# Substitutions in an antibody Fv directed at a LytTR-type domain

A loop glutamate stands out in the site examined here, because both its side chain and its backbone meet the starting antibody. It belongs to the target, an HTH LytTR-type domain-containing protein from Cytophagales. All structures and effects on binding are a prediction model's estimates, not measurements.

Target sequence: MIKINYPQSNEILFLRGDINYTEFHLVDGKKVVSSFTLLRHQEKLGGFIRVSKNHLVNPEYVEEMELFGVYASLKMANGNLLKISRRRINYVKNSISIIK

Starting Fv: VH: EVQLVESGAEVKKPGSSVKVSCKASGGNFRTLRFSWVRQAPGQGLEWMGRILVRPDVTRYAQKFQGRVTITADESTSTAYMELSSLRSEDTAVYYCARIERVGLKAYLAYWGQGTTVTVSS VL: QSALTQPASVSGSLGQSVTISCTGTSSDGGGLDFVSWYQQHPGKAPNLMIYDTTRASGVSNRFSGSKSGNTASLTISGLQAEDEADYYCSSYLSGGRIVFGGGTKLTVL

In silico complex, binder last:
Amino acid sequence: MIKINYPQSNEILFLRGDINYTEFHLVDGKKVVSSFTLLRHQEKLGGFIRVSKNHLVNPEYVEEMELFGVYASLKMANGNLLKISRRRINYVKNSISIIK
Amino acid sequence: EVQLVESGAEVKKPGSSVKVSCKASGGNFRTLRFSWVRQAPGQGLEWMGRILVRPDVTRYAQKFQGRVTITADESTSTAYMELSSLRSEDTAVYYCARIERVGLKAYLAYWGQGTTVTVSS
Amino acid sequence: QSALTQPASVSGSLGQSVTISCTGTSSDGGGLDFVSWYQQHPGKAPNLMIYDTTRASGVSNRFSGSKSGNTASLTISGLQAEDEADYYCSSYLSGGRIVFGGGTKLTVL
């Protein structure tokens, strides 16, 4: 049972998970906090891309993928850089290549 | 039934500004992305900039940085391009276009009919 | 400094094939990885024909796009009178930016 005002997917830039909570980072700069895990939200948000243990991103707001040797980051539409975990780099690269 | 309808032709004096509108139909306006492209008489296409309606972010071509402002109004489903400090070389047809993506790449899928802006003394 | 180079004009006879090239400059090296093609008849807005190598909806299969190295090509087979138009390539640049080639006037003889 979820007791949050769930944002529309086009309002979400990315989600950030911590130990007990997930933050929705919205396009207007606001944050909404949920008591559910990042994985739970990932199951509801079809098409969002898990880029690390702590970040689930809306591919509609990804601008660039930056590569520095073995490291990679996503540049979001609002300028945020979100680190991609090394084991997920190829998965994220492939997921982004099919964004419509 | 995607349509982009632009505002009518304008005649402007040097030093003034022009604001061209582009009313969009078809699709959910909040999710749309628009470019503005101009074409001087007898010349090629020149990209000016683009906007994501949400989160309301823009990018401008370097040539126009500082003179162009691109905006969008969700309440009227209309995108705008304003060009300031007009000169005679700004005489052109101004097109709005809807952006579509493949991965992180983009192309201009639908075009407005164009707005002729004439800058003369 | 990225630029796209197209021939200023090409011509072909009815029923023949023509190819219009679009070449990136050495200053952009390998930036020509997603090219789209637009057709523009006089007095009209441009119309999307090809994005990457995919035909836009409603575009005749006489139009095909290809790419090799730093050159993209638009091939029009079975030339018809209505194919006489200006053709522009464009390439996607990072950061949501786009650049156009100078355009090619196609004359059908």

Numbering is sequential along each chain, not by antibody convention. Binder residues carry VH or VL, and unprefixed residues are the target's.

Initially, that glutamate, E60, forms a salt bridge and a backbone hydrogen bond with VH R33, while VH R101 hydrogen-bonds to the backbone of E60 and V62. VH R50 pairs with E63, and VH R54 with E11. VH P55 and VH L104 rest on separate, partly hydrophobic patches. The backbones of VH G103 and VL G95 hydrogen-bond to I99 and E64, respectively. Each variant is made from, and compared with, the template, meaning the best design so far.

Variant 1. For VH T31S with VH L104N, predicted affinity declines sharply. In the template, VH T31 in CDR-H1 only grazes N10, whereas VH L104 in CDR-H3 lies against V62, E63, E64 and I96. The variant cannot be placed reliably. A polar amide plausibly suits the leucine's patch poorly, although the two substitutions are not separated.

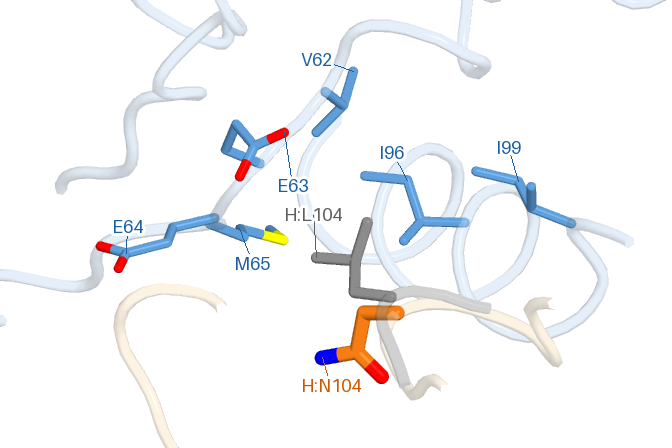
VH L104N overlaid on the template's pose, with the old side chain gray, the new one orange, and target residues including V62, E64 and I96 blue. Each close-up shows one of several predicted models, with close polar atoms joined by dashes; the text counts only contacts that most of the models share.

Variant 2. VH R101N in CDR-H3 is predicted to weaken binding greatly. The arginine donates hydrogen bonds to the backbone of E60 and V62, and no dependable pose emerges with asparagine. The shorter, neutral side chain probably cannot reach those carbonyls.

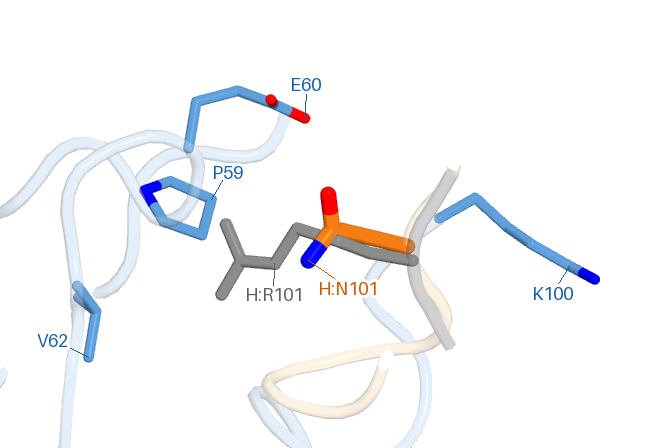
VH R101N overlaid on the template's pose, beside P59, E60 and V62.

Variant 3. Relative to the template, VH R54F with VH R101K is expected to bind far worse. Phenylalanine cannot keep the CDR-H2 salt bridge to E11, while lysine retains the charge facing the E60 and V62 backbone but alters the hydrogen-bonding geometry. The resulting pose is uncertain, and the loss cannot be assigned to either substitution.

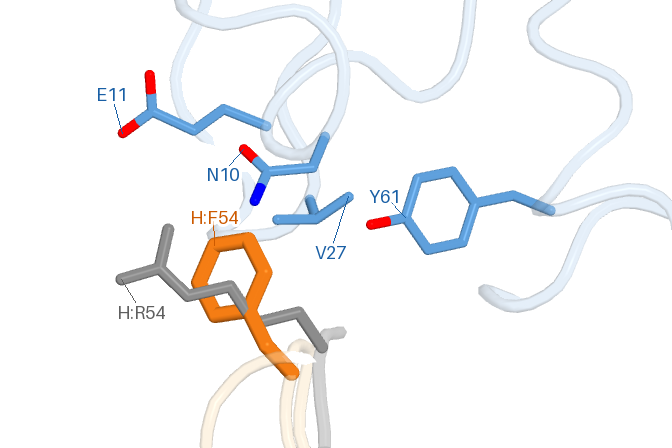
VH R54F with N10, E11, V27 and Y61.

Variant 4. For VH R101E with VH V102N, computed affinity falls steeply. VH V102 only brushes I99 in the template, and the variant has no trustworthy pose. The charge reversal is the likelier cause, since glutamate cannot donate the arginine's hydrogen bonds and would sit beside acidic E60.

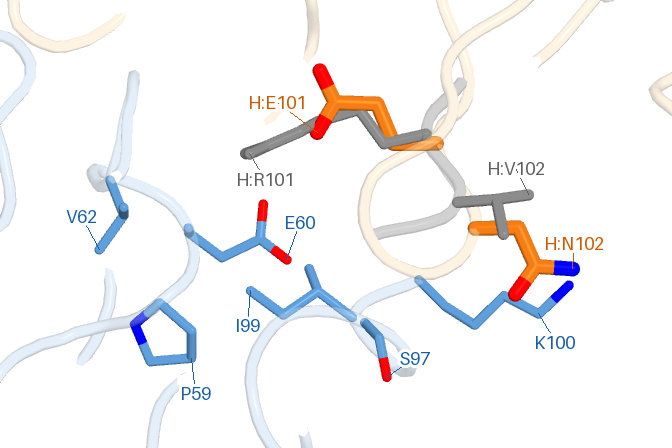
VH R101E and VH V102N overlaid on the template's pose, near E60, V62 and I99.

Variant 5. VH E100K in CDR-H3 strengthens predicted binding and enters the template. Neither side chain contacts the target consistently. Elsewhere, VH P55 gains contact with N78, and VH R54 loses its salt bridge to E11. Direct contacts do not explain the gain, but a more positive binder may suit this acidic site at longer range.

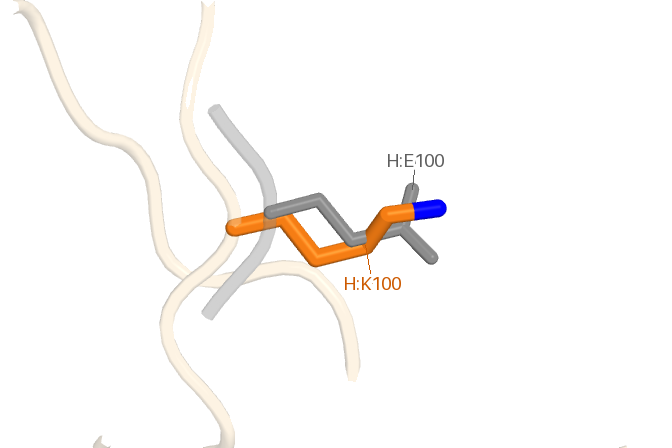
VH E100K, with no target residue close enough to show.

Variant 6. Compared with the new template, VH R54L is expected to bind about equally well and is not retained. The arginine leans on V27, whereas leucine leans on Y61, and VH P55 loses contact with N78. One nonpolar contact appears roughly to replace another.

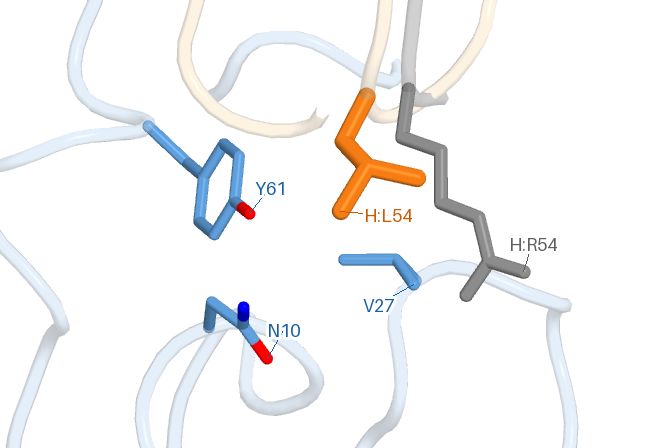
VH R54L with N10, V27 and Y61.

Variant 7. For VH P55M with VH R101E, modelled affinity drops sharply. The CDR-H2 proline sits against A77 and N78 in the template, but the variant yields no reliable pose. Glutamate again removes the donors to the E60 and V62 backbone, which may be enough to explain the loss, leaving the methionine's effect unresolved.

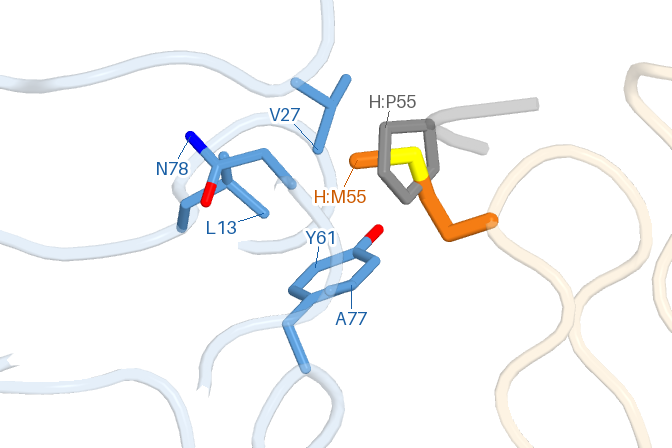
VH P55M with L13, V27, Y61, A77 and N78.

Variant 8. VH L32M with VH R101K is predicted to strengthen binding, and both are carried forward. VH position 32, in CDR-H1, makes no persistent contact before or after. The lysine keeps the hydrogen bond to the V62 backbone, trades that of E60 for P59, and lies along E60, while VH L104 loses contact with E63. Lysine evidently fits this loop in the present background, unlike the combination in variant 3, though an indirect contribution from the methionine remains possible.

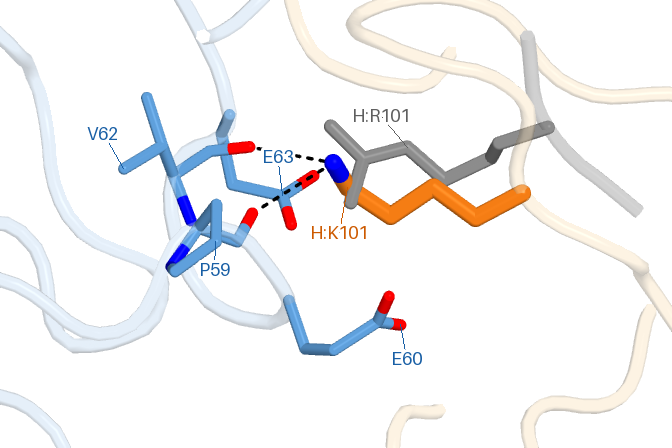
VH R101K with P59, E60, V62 and E63.

Variant 9. Against this template, VH P55L is expected to bind far worse. Leucine keeps the proline's contacts with V27, A77 and N78 and adds Y61, and VH R33 gains a salt bridge to E60. However, VH T31 leaves N10, and VH K101 loses its bond to P59. Proline's compact ring may hold CDR-H2 in a shape that lets the other loops seat.

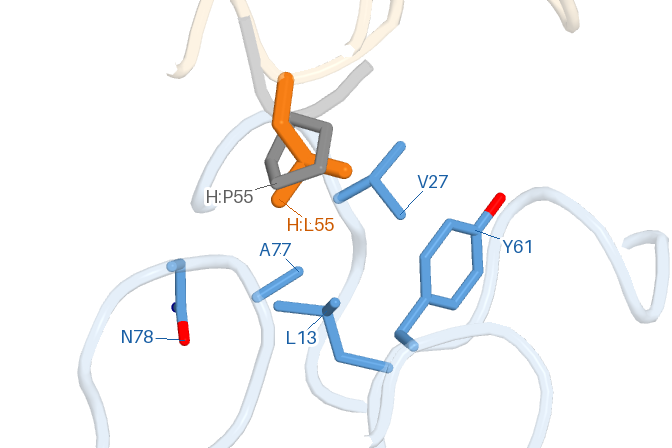
VH P55L with L13, V27, Y61, A77 and N78.

Variant 10. For VH N28T with VH K105Y, predicted affinity holds about steady, and the template is unchanged. Threonine gives up the asparagine's faint CDR-H1 contact with N10, while nearby VH R30 gains a hydrogen bond to Q8. Neither residue at VH position 105 in CDR-H3 engages the target steadily, so both positions appear peripheral.

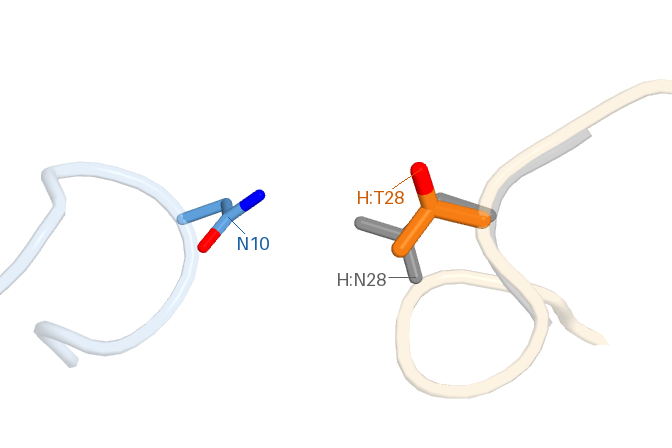
VH N28T beside N10.

Variant 11. VH R30K in CDR-H1 with VH G103E in CDR-H3 greatly weakens modelled binding. The original residues only skim E11 and I96, respectively, and the variant's placement is uncertain. Such light contacts do not explain the loss. Glycine may permit a needed loop conformation, or the acidic site may repel the added carboxylate.

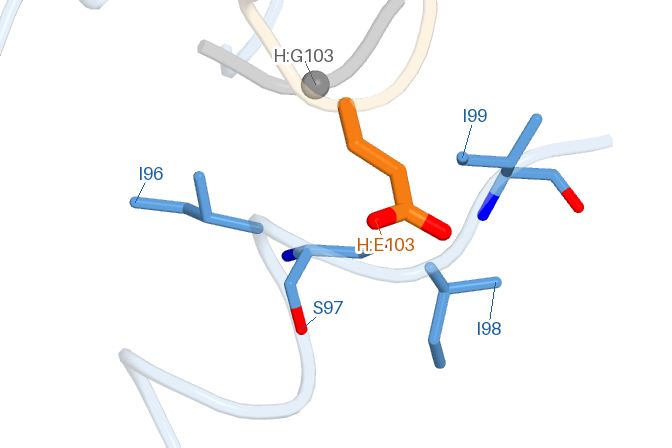
VH G103E overlaid on the template's pose, near I96, S97, I98 and I99.

Variant 12. Relative to the template, VH R50H with VH L104M is predicted to bind worse. Histidine loses the CDR-H2 salt bridge to E63, while methionine keeps the leucine's contacts with V62, E64 and I96 and adds M65. New contacts form elsewhere with E11, D28 and Y61, but the hydrogen bonds from VH K101 to P59 and VL G95 to E64 disappear. The added contacts seemingly fail to repay the lost polar interactions.

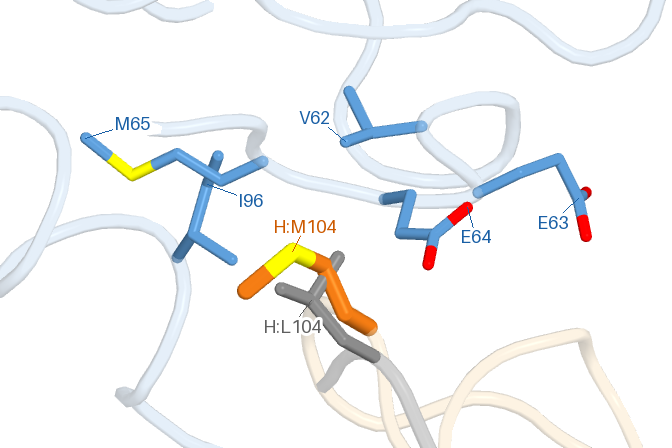
VH L104M with V62, E63, E64, M65 and I96.

Variant 13. For VH P55L with VH G103R, computed affinity declines steeply. Leucine exchanges the proline's N78 contact for Y61. Arginine rests on I96, which glycine only grazed, and hydrogen-bonds to the S95 backbone. VH R33 also gains a salt bridge to E60, and VH R54 engages N10. These gains do not explain the result, but VH P55L alone is already costly, so the arginine's own effect is unclear.

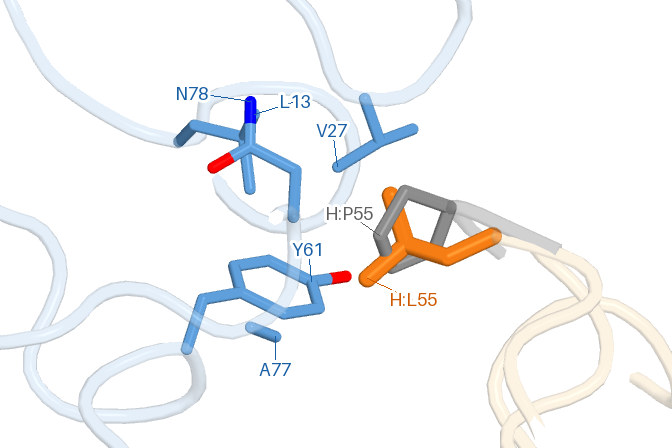
VH P55L amid L13, V27, Y61, A77 and N78.

Variant 14. VH L52I with VH V57T, both in CDR-H2, improves predicted binding, and the pair joins the template. Isoleucine, like leucine, lightly touches E63 and A77. Threonine resembles valine in shape, but its hydroxyl turns a marginal contact with A77 into a hydrogen bond to that residue's backbone. VH P55 also reaches L13. The new bond is a plausible source of the gain, although neither substitution is tested alone.

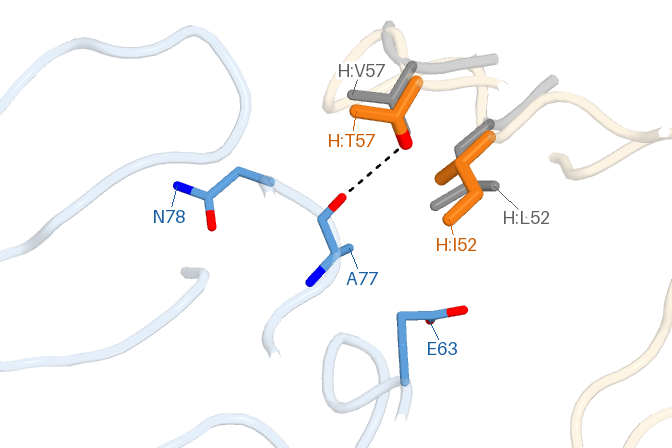
VH V57T and VH L52I with E63, A77 and N78.

Variant 15. Compared with this template, VH G103N with VH L104Y is expected to bind far worse. Asparagine extends the glycine's slight I96 contact to lie against I96 and S97, bonding to the latter's backbone. Tyrosine adds E64 to the leucine's contacts with V62, E63 and I96. Meanwhile, VH K101 loses its bond to P59 and its contact with E60, suggesting that a bulkier CDR-H3 tip displaces the lysine.

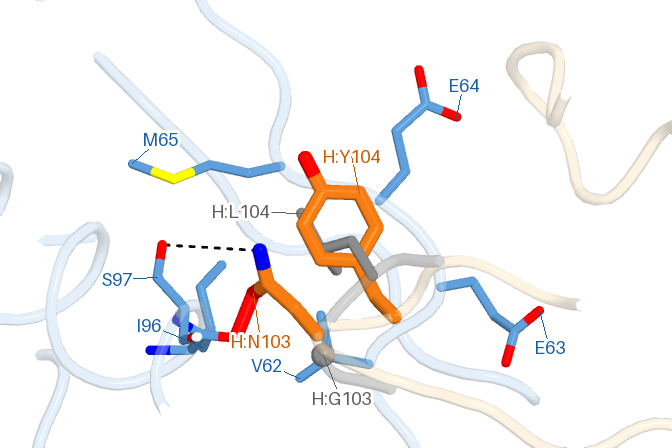
VH L104Y and VH G103N with V62, E63, E64, I96 and S97.

Variant 16. For VH R33G with VH R59F, modelled affinity falls sharply. In the template, VH R33 in CDR-H1 bonds to the E60 backbone and pairs with E63, and glycine does neither. In CDR-H2, phenylalanine removes a positive charge close to K75 and meets Y61, but the binder adopts a different pose. Losing the VH R33 anchor probably outweighs any relief of repulsion.

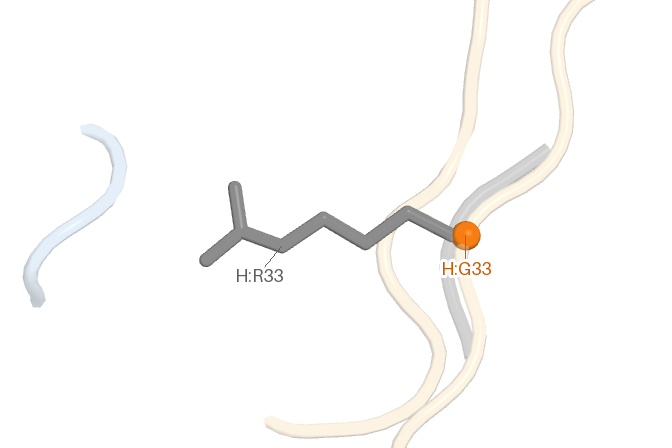
VH R33G, with the template overlaid on the new pose and no target residue close enough to show.

Variant 17. VH I52L with VH K100E, restoring two starting residues, weakens predicted binding and is not adopted. Leucine sits more firmly on A77, and VH position 100 still lacks a steady contact. VH P55 loses L13 and Y61, and VH K101 shifts a hydrogen bond from the backbone of P59 to that of E60. The decline agrees with the charge preference inferred from variant 5, though VH I52L may contribute.

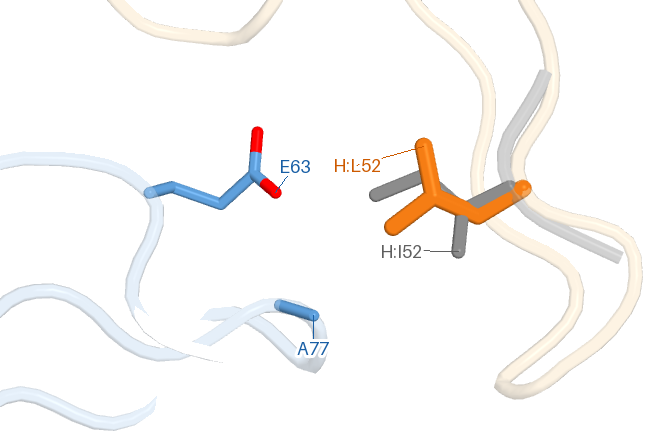
VH I52L with E63 and A77.

The best design is variant 14, which carries VH L32M, VH L52I, VH V57T, VH E100K and VH R101K. Its interface is modelled with confidence, and it is predicted to bind far better than the starting Fv.

Final Fv: VH: EVQLVESGAEVKKPGSSVKVSCKASGGNFRTMRFSWVRQAPGQGLEWMGRIIVRPDTTRYAQKFQGRVTITADESTSTAYMELSSLRSEDTAVYYCARIKKVGLKAYLAYWGQGTTVTVSS VL: QSALTQPASVSGSLGQSVTISCTGTSSDGGGLDFVSWYQQHPGKAPNLMIYDTTRASGVSNRFSGSKSGNTASLTISGLQAEDEADYYCSSYLSGGRIVFGGGTKLTVL

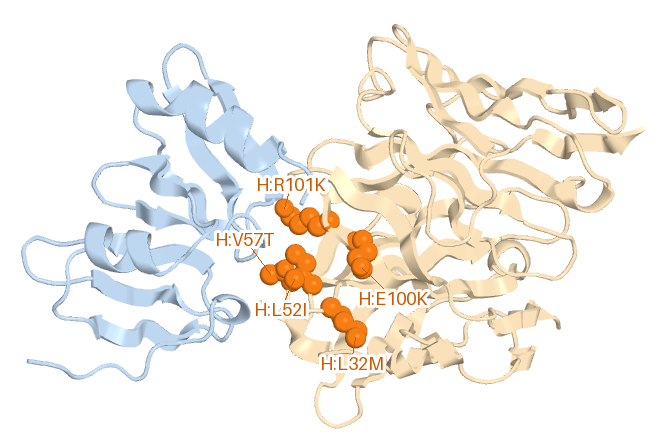
The final complex, with the target pale blue, the binder pale orange, and side chains that differ from the start as orange spheres.

The predictions favor a binder that meets the target's P59 to E63 segment with long, positively charged hydrogen-bond donors: arginine at VH 33 and VH 50 for E63, and lysine or arginine at VH 101 for the loop backbone. Lysine is also preferred to glutamate at VH 100, even without direct contact. Nonpolar packing comes from proline at VH 55, against L13, V27, Y61, A77 and N78, and leucine at VH 104, against V62, E63 and I96. A hydroxyl at VH 57 can add a bond to the A77 backbone. The predictions disfavor asparagine at VH 101 and leucine at VH 55. On the less direct evidence of paired substitutions, they also disfavor acidic residues in CDR-H3, replacing VH G103 or VH L104, and removing either arginine that pairs with E63, even when new contacts appear elsewhere.